A nanobody against a Vagococcus NTP transferase domain-containing protein

The starting design was a 122-residue nanobody, modelled against an NTP transferase domain-containing protein from Vagococcus. It sat across a short helix and a neighbouring strand, using its three binding loops (CDR1 to CDR3) and part of its framework. Numbering runs sequentially along each chain and follows no antibody scheme.

Target sequence: MAVSLIIMAAGRSRRMNQNKLFLNYDGQTFIERALSLALSVTVEERILVINSADIQRLTIPDNMKIVINNQPEKGQSHSVSLGTKAAKGTGYLFLPIDQPLLTVTVLETIIEKASSTNIVMPEYKGSVSSPVYFGQRYRRELIGVKGETGGRSVRDAHSDHWLKVAITEEILQDIDTQEDYLRLIQ

Starting nanobody: QVQLVESGGGLVQAGASLRLSCAASGSISDSPYSSFGWYRQAPGKQRELVAAIWVSDGSTNYADSVKGRFTISRDRAKNMVYLQMNSLKPEDTAVYYCNFFKLEDYWITRSWGQGTQVTVSS

Modelled complex:
Amino acid sequence: MAVSLIIMAAGRSRRMNQNKLFLNYDGQTFIERALSLALSVTVEERILVINSADIQRLTIPDNMKIVINNQPEKGQSHSVSLGTKAAKGTGYLFLPIDQPLLTVTVLETIIEKASSTNIVMPEYKGSVSSPVYFGQRYRRELIGVKGETGGRSVRDAHSDHWLKVAITEEILQDIDTQEDYLRLIQ
Amino acid sequence: QVQLVESGGGLVQAGASLRLSCAASGSISDSPYSSFGWYRQAPGKQRELVAAIWVSDGSTNYADSVKGRFTISRDRAKNMVYLQMNSLKPEDTAVYYCNFFKLEDYWITRSWGQGTQVTVSS
């Protein structure tokens, strides 16, 4: 599969006191960890969806396409649409920045199981979450998503095409609030 | 291609001011996302953003460590970019680089000057 890895970095940090991208964990910012993770897997292309103010603060790897989204009020769906429109691959893997404990192994397992027609996601203790892969079959739907749900609306509409990757460690934890972050770094 | 030449560095005492200048030439502002910036690199450290200014609307971005002390400005007619540095501290000692950033068709390009040394003695 020619997978396009789409890094979702244009969201608002509404429930945080500070910009999530630049929160530190174990010596790296969340965005640095996501970029390092993205460079560590073999994919057709890497696309970073980010606002223009944040990109000035980053050293961007050479092999990274950039999509500017300065309209975070349109919800996560706008970043999904913009990233998918820019993608040239035959499948789309959406990588969030707010899951700092994700590993290369999780991404590689998802990519290994990818097809043109399936949706692949990790599952931990009965709950599915990001990162989510969508086959080429879903391209038009992903481009057309609206609102805050992003790719979740497409994922949930096609549960008969799911392929779950069982995760046995708590590495899918997302950091959405100041309390989440404080628990992570203690 | 954008070419950048910095000037105005030197040795000063803590608490002093300096003004850095950057003369820009070449193809400027043919993209909706372009900016000029000042970055610095102290020995043994990575290059970091100090201040940036967007070409399109003049909005600015500053590192937390320099807010209230440093001001970036631009003279469009002369294609000059300035960094006014007030209340200098020994921690501001670094090579300062002028930068031009452009995003076009999904790809970033950056042009860098050769740098100017700023040394702040206690």
């Amino acid at each position: 599969m020619a997978v396009s890895l789409i890094i979702m970095a244009a969201g608002r940090s509404r429930r945080m006191n500070q910009n999530k991208l630049f929160l530190n964990y174990d010596g790296q910012t969340f965005i640095e960890r996501a970029l390092s993770l993205a460079l560590s897997v073999t994919v057709e292309e890497r696309i970073l969806v980010i606002n223009s103010a944040d990109i000035q603060r980053l050293t961007i790897p050479d092999n990274m396409k950039i999509v500017i989204n300065n309209q975070p009020e349109k919800g996560q769906s706008h970043s999904v649409s913009l990233g998918t429109k820019a993608a040239k691959g035959t499948g789309y893997l959406f990588l969030p920045i707010d899951q700092p404990l994700l590993t290369v192994t999780v991404l590689e397992t998802i990519i290994e199981k990818a097809s043109s027609t399936n949706i692949v996601m990790p599952e931990y203790k009965g709950s599915v979450s990001s990162p989510v892969y969508f086959g080429q079959r879903y391209r038009r739907e992903l481009i057309g998503v609206k609102g805050e749900t992003g790719g979740r609306s497409v994922r949930d509409a096609h549960s008969d095409h799911w392929l779950k990757v069982a995760i046995t460690e708590e590495i899918l934890q997302d950091i959405d609030t100041q309390e989440d972050y404080l628990r992570l770094i203690q | 291609q954008v070419q950048l030449v910095e000037s105005g560095g030197g040795l000063v005492q803590a608490g002093a001011s300096l003004r850095l200048s950057c003369a820009a030439s070449g193809s400027i502002s043919d993209s909706p996302y372009s900016s000029f910036g000042w970055y610095r690199q102290a020995p043994g450290k990575q290059r970091e953003l100090v201040a940036a200014i967007w070409v399109s609307d003049g909005s600015t971005n500053y590192a937390d460590s320099v807010k209230g002390r440093f001001t970036i400005s631009r003279d469009r007619a002369k294609n000059m970019v300035y960094l006014q540095m007030n209340s200098l501290k020994p921690e501001d000692t670094a090579v300062y680089y002028c930068n031009f950033f452009k995003l076009e068709d999904y790809w970033i390009t950056r042009s860098w000057g050769q740098g100017t040394q700023v040394t702040v003695s206690s």

Every structure and outcome here reflects a computer model's view of the interface, and none was measured in a laboratory.

On the target helix, Gln56 made hydrogen bonds with the binder's Ser35 and Asn61 and, through its backbone, with Tyr39. The binder's Trp54 and Leu49 also leaned on this helix, while Tyr33 bridged target Ser52 and Ile68. In CDR3, Phe101, Leu103 and Ile108 covered the target's isoleucines 55, 60, 66 and 68. Binder Tyr106 and Trp107 lay along the strand, and Arg110 reached the backbone of target Leu58. All substitutions below were in the binder.

The first trial changed tyrosine 33 to phenylalanine and phenylalanine 101 to histidine, and the model said the interface was far weaker. The nanobody could not be placed reliably, so there were no new contacts to read. Position 33 lost only a hydroxyl, whereas position 101 put a polar ring where a hydrophobic one had met target Ile55. I suspected the histidine more, though the pair could not be separated.

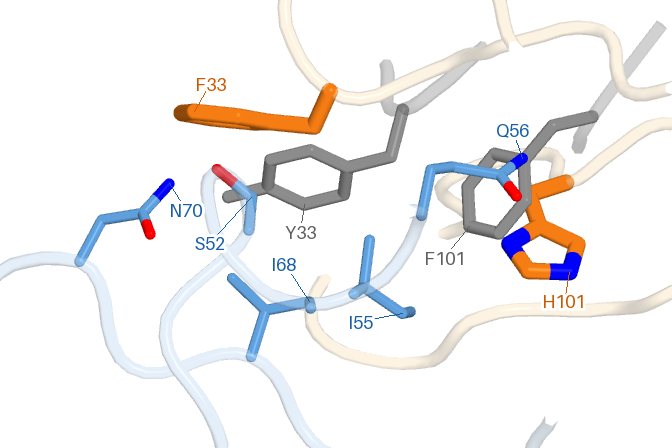
Tyrosine 33 to phenylalanine and phenylalanine 101 to histidine near target Ser52, Ile55 and Ile68, with old side chains gray, new ones orange and target residues blue. Throughout, dashed lines are the polar contacts of just the one model drawn; the text goes by what most predictions agree on, which may be fewer bonds.

Serine 56 to tyrosine with tyrosine 106 to glycine was predicted to come out behind the best design so far. Neither residue at binder position 56 held a lasting contact. Gly106 kept the backbone hydrogen bond to target Ile66, but the ring that had covered Lys65, Val67 and Ala86 was gone, which suggested that backbone pairing alone was not enough. Binder Asn61 also let go of target Gln56.

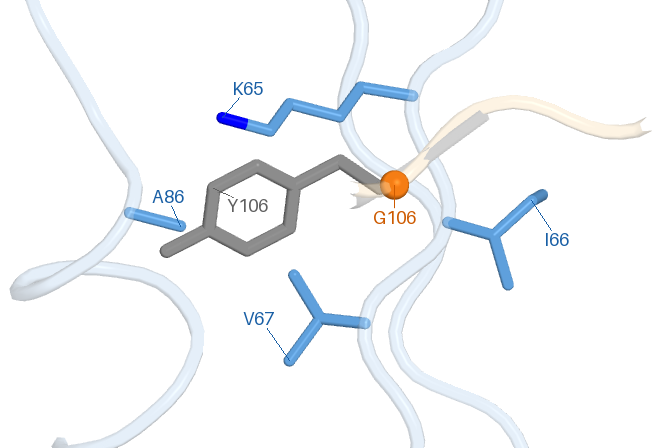
Tyrosine 106 to glycine beside target Lys65, Ile66, Val67 and Ala86.

For tyrosine 106 to tryptophan with isoleucine 108 to glycine, the bottom line was poorer predicted binding. Tryptophan kept the tyrosine's contacts, but Gly108 only grazed target Ile66, where isoleucine had also met Ile55 and Ile60. The uncovered hydrophobic patch was the likelier cost. Binder Tyr39 and Arg110 gained hydrogen bonds to the helix, while Asn61 lost its own.

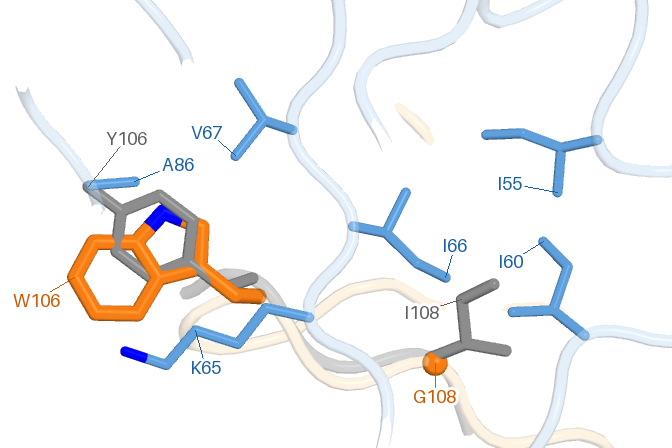
Tyrosine 106 to tryptophan and isoleucine 108 to glycine among target Ile55, Ile60, Lys65, Ile66 and Val67.

The model said that serine 35 to tryptophan with tyrosine 106 to glutamate weakened the interface. Trp35 traded a hydrogen bond with target Gln56 for contact with Ile55 and Gln56, and binder Phe101 lost Ile55, perhaps crowded out. Glu106 kept the backbone bond and still touched target Lys65, but its acidic side chain left the nonpolar Val67 and Ala86 uncovered.

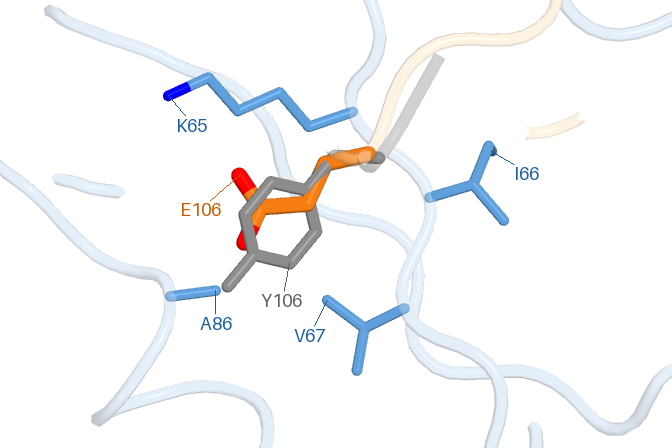
Tyrosine 106 to glutamate beside target Lys65, Ile66, Val67 and Ala86.

If tested, asparagine 61 to aspartate with isoleucine 108 to valine would be expected to come out level with the best design so far, and it was not kept. Asp61 lost the hydrogen bond to target Gln56, although binder Tyr39 gained one. The shorter Val108 only brushed target Ile55 and Ile66. The thinner contacts did not explain the unchanged outcome, but neither original residue seemed indispensable.

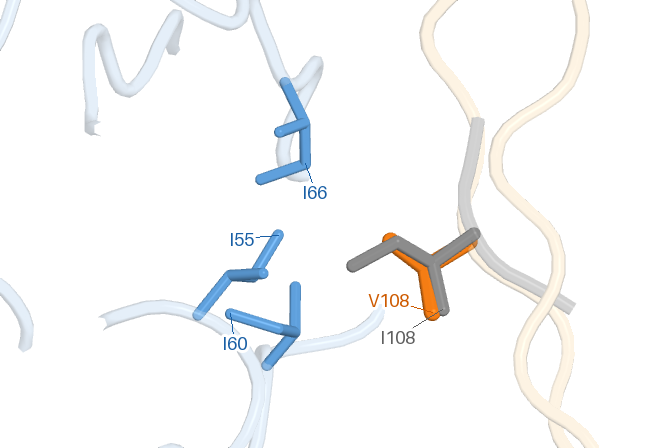
Isoleucine 108 to valine near target Ile55, Ile60 and Ile66.

The verdict on tyrosine 33 to histidine with alanine 52 to asparagine was poorer computed binding. His33 held target Ile68 but no longer reached Ser52. Binder Asn52 pressed against target Gln56, which alanine had only skimmed, and that glutamine lost its bond to Asn61 while gaining one to Tyr39. Extra bulk may have disturbed this polar cluster.

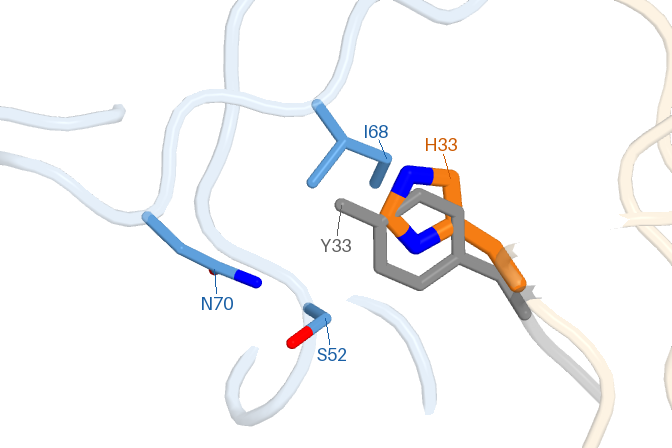
Tyrosine 33 to histidine near target Ser52, Ile68 and Asn70.

In the model, tyrosine 33 to alanine with arginine 110 to lysine weakened the interface greatly. Ala33 retained Ile68 on the target but lost Ser52. Lys110 kept the positive charge yet dropped the bond to the backbone of target Leu58, so arginine's reach and forked hydrogen-bonding group probably mattered more than its charge. Binder Ile108 also slipped off target Ile55.

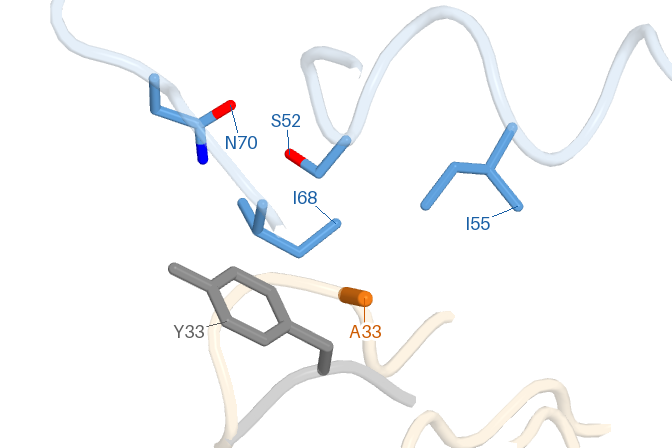
Tyrosine 33 to alanine near target Ser52, Ile55 and Ile68.

Leucine 103 to tyrosine with arginine 110 to aspartate was expected to fall behind the best design so far. Tyr103 preserved the contacts with target Ile66 and Ile68 and added a hydrogen bond to the Ile66 backbone. Asp110, short and unable to donate a hydrogen bond to a carbonyl, lost target Leu58, and binder Ile108 lost Ile60. The contacts pointed to the missing arginine.

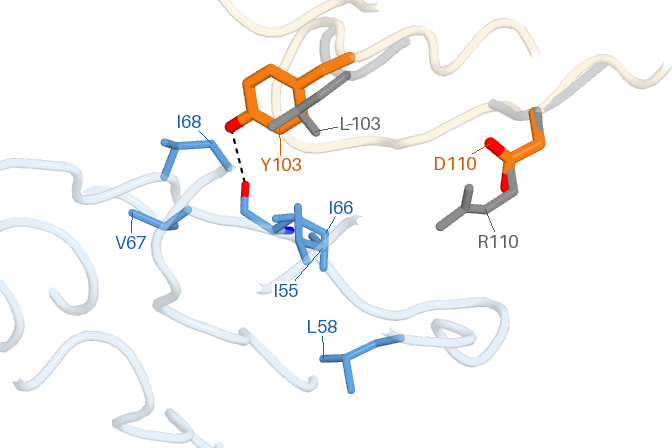
Leucine 103 to tyrosine and arginine 110 to aspartate near target Leu58, Ile66 and Ile68.

Tyrosine 33 to tryptophan with tryptophan 54 to serine came down to poorer predicted binding. Trp33 still spanned target Ser52 and Ile68, but Ser54 was too small to replace the broad ring against Ser52 and Gln56. Binder Leu49 and Asn61 also lost contacts with the helix, so Trp54 may have steadied that whole side.

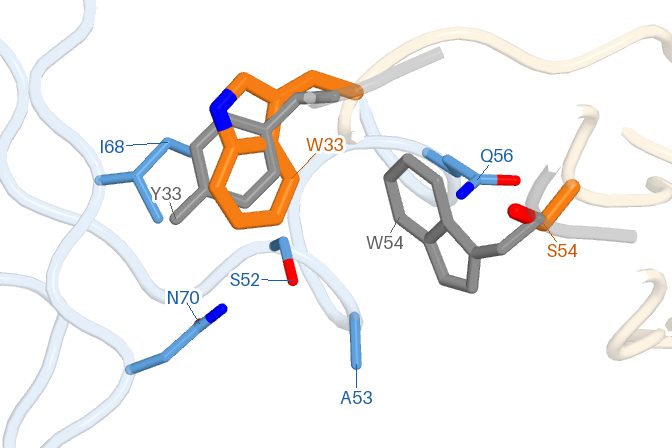
Tyrosine 33 to tryptophan and tryptophan 54 to serine near target Ser52, Gln56 and Ile68.

With alanine 52 to glutamine and asparagine 61 to serine, the model reported a much weaker interface. It found no convincing placement for the nanobody. Both positions had faced target Gln56. Since losing the Asn61 bond had been tolerated in the aspartate variant, crowding by the new glutamine was a plausible cause.

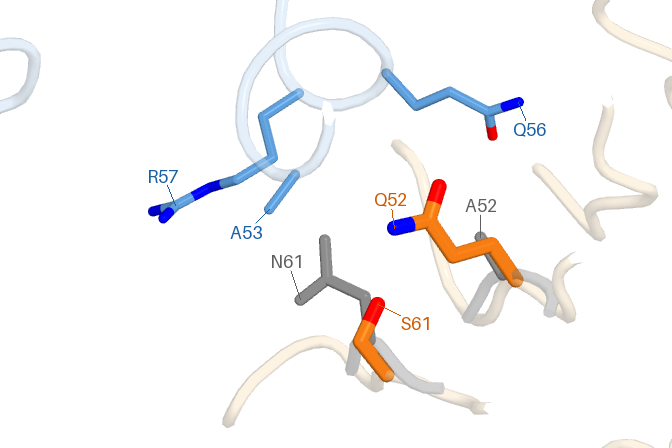
Alanine 52 to glutamine and asparagine 61 to serine near target Ala53, Gln56 and Arg57.

Serine 35 to glycine with phenylalanine 101 to valine was forecast to trail the best design so far. Glycine had no hydroxyl to offer target Gln56, and binder Asn61 lost its bond there too. Val101 touched Gln56 instead of Ile55, apparently too short to reach the hydrophobic surface.

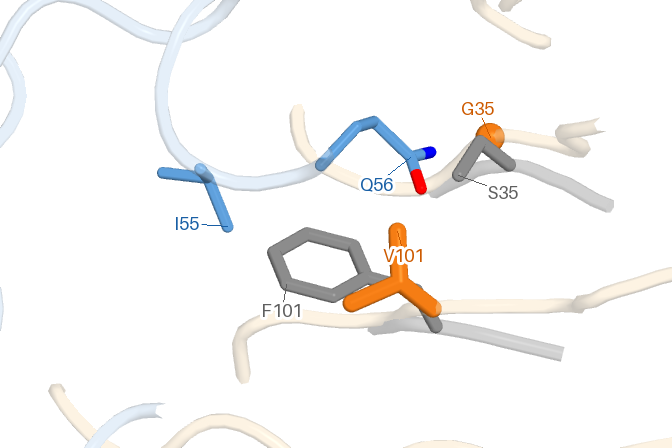
Serine 35 to glycine and phenylalanine 101 to valine near target Ile55 and Gln56.

The bottom line on aspartate 57 to serine with serine 59 to glutamate was improved predicted binding, and both substitutions were carried forward in a new best design so far. Neither CDR2 position touched the target consistently, before or after, so the contacts offered no explanation. Moving the negative charge along the loop may have altered its shape. In this design, binder Asn61 also bonded to the backbone of target Ala53, and Tyr33 rested on Ile68 alone.

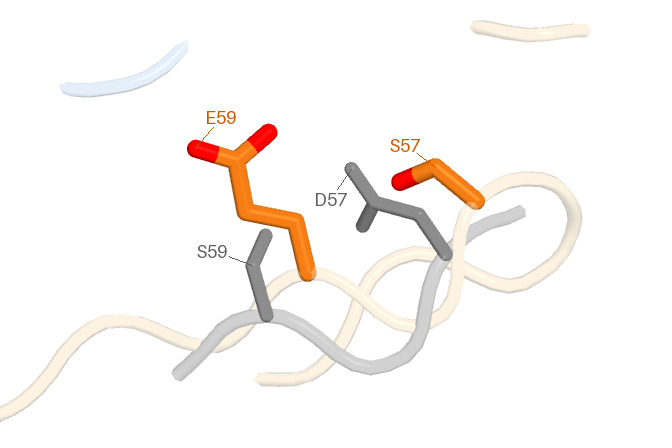
Aspartate 57 to serine and serine 59 to glutamate, with no target residue near enough to draw.

According to the model, serine 35 to histidine with phenylalanine 101 to valine weakened the interface relative to that new design. Neither new side chain engaged the target, and the nanobody shifted. Its Tyr33 moved from target Ile68 to Ile55 and Ile60, while Tyr39 lost the Gln56 backbone and Trp54 lost Ser52. The original pair may have helped hold the helix in register.

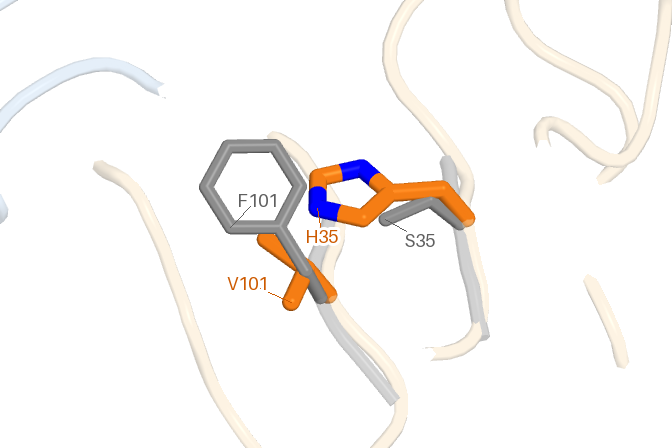
Serine 35 to histidine and phenylalanine 101 to valine, with the old binder laid onto the new pose and no target residue near enough to draw.

On testing, asparagine 61 to glutamine with leucine 103 to tryptophan would be expected to match the best design so far, which stayed in place. Gln61 kept the bond to the backbone of target Ala53 and lay against Gln56 without bonding to it. Trp103 covered target Ile66 and Ile68 and bonded to the Ile66 backbone, so there seemed to be room for a large ring. Elsewhere, gains and losses may have cancelled: binder Arg110 switched from Leu58 to Ile55 and Gln56, and Ile108 lost Ile55.

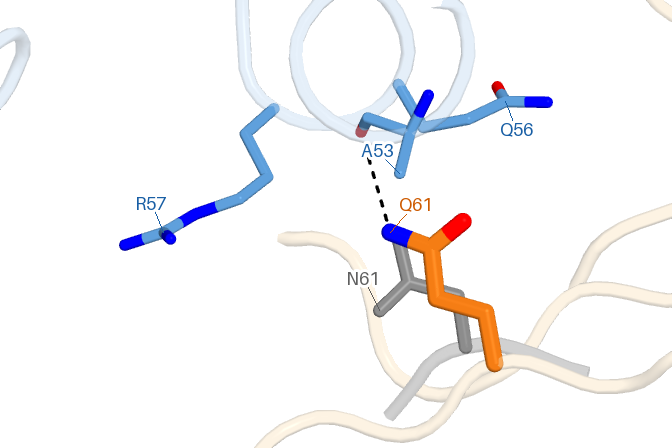
Asparagine 61 to glutamine near target Ala53, Gln56 and Arg57.

For tyrosine 33 to phenylalanine with phenylalanine 101 to valine, the upshot was poorer modelled binding. Phe33 reached both Ser52 and Ile68 on the target, so the hydroxyl was unnecessary for those contacts. Val101 again missed target Ile55 and met Gln56, making it the likelier liability. Binder Ile108 also lost target Ile60.

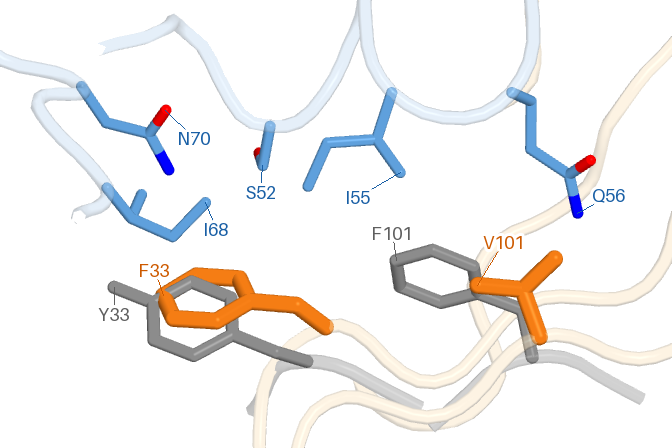
Tyrosine 33 to phenylalanine and phenylalanine 101 to valine near target Ser52, Ile55, Gln56 and Ile68.

The model said that alanine 52 to glutamine with tyrosine 106 to serine weakened the interface severely. No dependable pose emerged. The pair added bulk beside target Gln56 and removed the ring from Lys65, Val67 and Ala86, and either could have contributed.

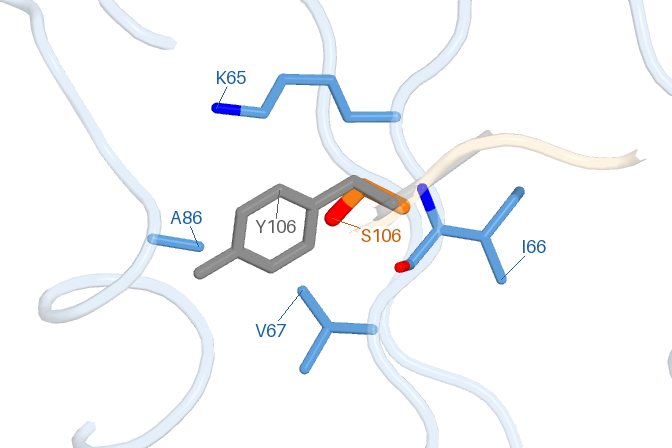
Tyrosine 106 to serine, laid onto the earlier design's pose beside target Lys65, Ile66, Val67 and Ala86.

Tyrosine 33 to lysine with alanine 52 to leucine was predicted to land far behind the best design so far. The placement was again too uncertain to interpret. Lysine replaced the ring beside the hydrophobic target Ile68 with a charged chain. Every enlargement of binder Ala52, polar or nonpolar, had now accompanied a loss, which suggested a shortage of space.

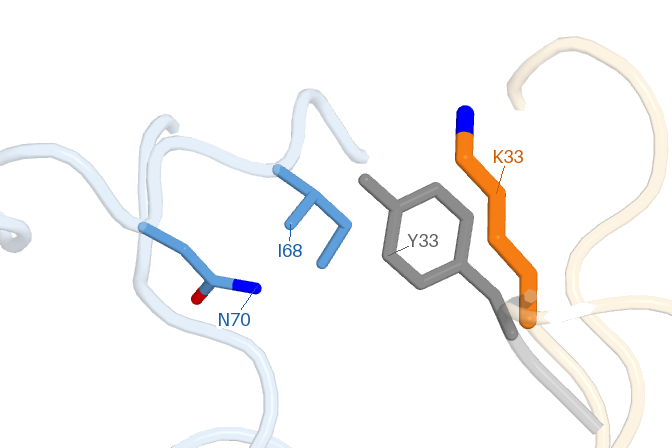
Tyrosine 33 to lysine near target Ile68 and Asn70.

The verdict on phenylalanine 101 to methionine with isoleucine 108 to leucine was improved computed binding, and both were kept. Met101 held target Ile55, Leu108 held Ile55 and Ile60 while giving up Ile66, and binder Ala52 settled against target Gln56. Methionine offers hydrophobic reach that valine lacks, without histidine's polarity. The pair probably fitted around Ile55 more comfortably, though neither could be credited alone.

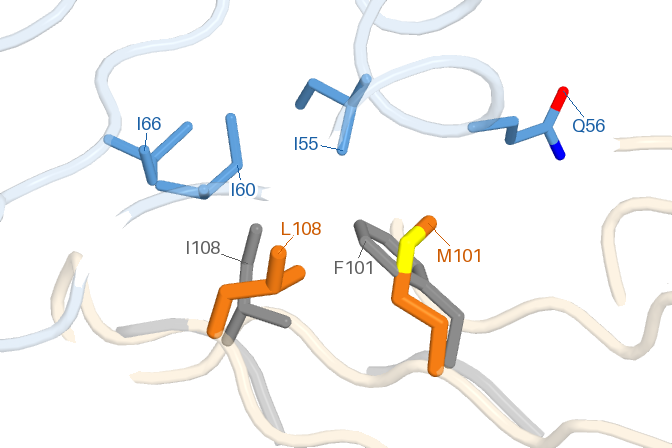
Phenylalanine 101 to methionine and isoleucine 108 to leucine near target Ile55, Gln56, Ile60 and Ile66.

The best design overall thus carried Ser57, Glu59, Met101 and Leu108. It was predicted to bind better than the start, with moderate confidence in its interface.

Final nanobody: QVQLVESGGGLVQAGASLRLSCAASGSISDSPYSSFGWYRQAPGKQRELVAAIWVSSGETNYADSVKGRFTISRDRAKNMVYLQMNSLKPEDTAVYYCNFMKLEDYWLTRSWGQGTQVTVSS

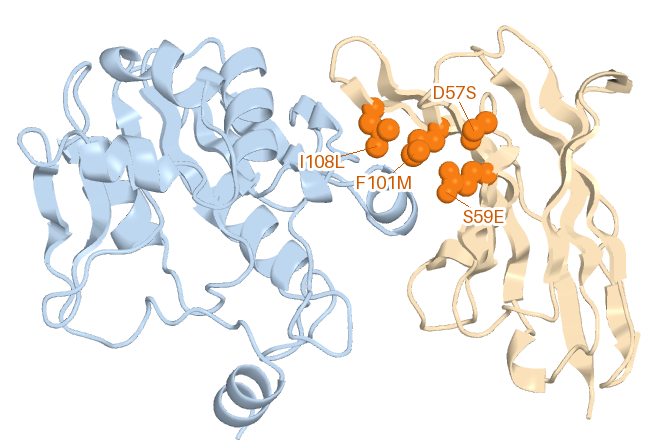
The whole final complex, with the target pale blue, the binder pale orange and side chains that differ from the start as orange spheres.

Substitutions always came in pairs, so the preferences at single positions remain inferences. The predictions favored hydrophobic cover for the target's isoleucines: methionine at binder position 101 and leucine at 108 over Ile55 and Ile60, leucine or tryptophan at 103 over Ile66 and Ile68, and tyrosine at 33 beside Ile68. Along the target strand, they favored an aromatic residue at 106 that covered Lys65, Val67 and Ala86 while pairing with the Ile66 backbone, with the unvaried Trp107 alongside. Arginine at 110 suited the backbone of target Ile55 and Leu58.

Around target Gln56, they favored a small alanine at binder position 52, a broad tryptophan at 54 and serine at 35, although that serine's hydrogen bond was absent from the final model. Binder Tyr39 and Asn61 supplied the hydrogen bonds there, with some latitude at 61. Serine at 57 and glutamate at 59 were favored together without a visible contact. The predictions argued against bulk at 52, valine or histidine at 101, glycine at 108, small or acidic residues at 106, and giving up Trp54 or Arg110.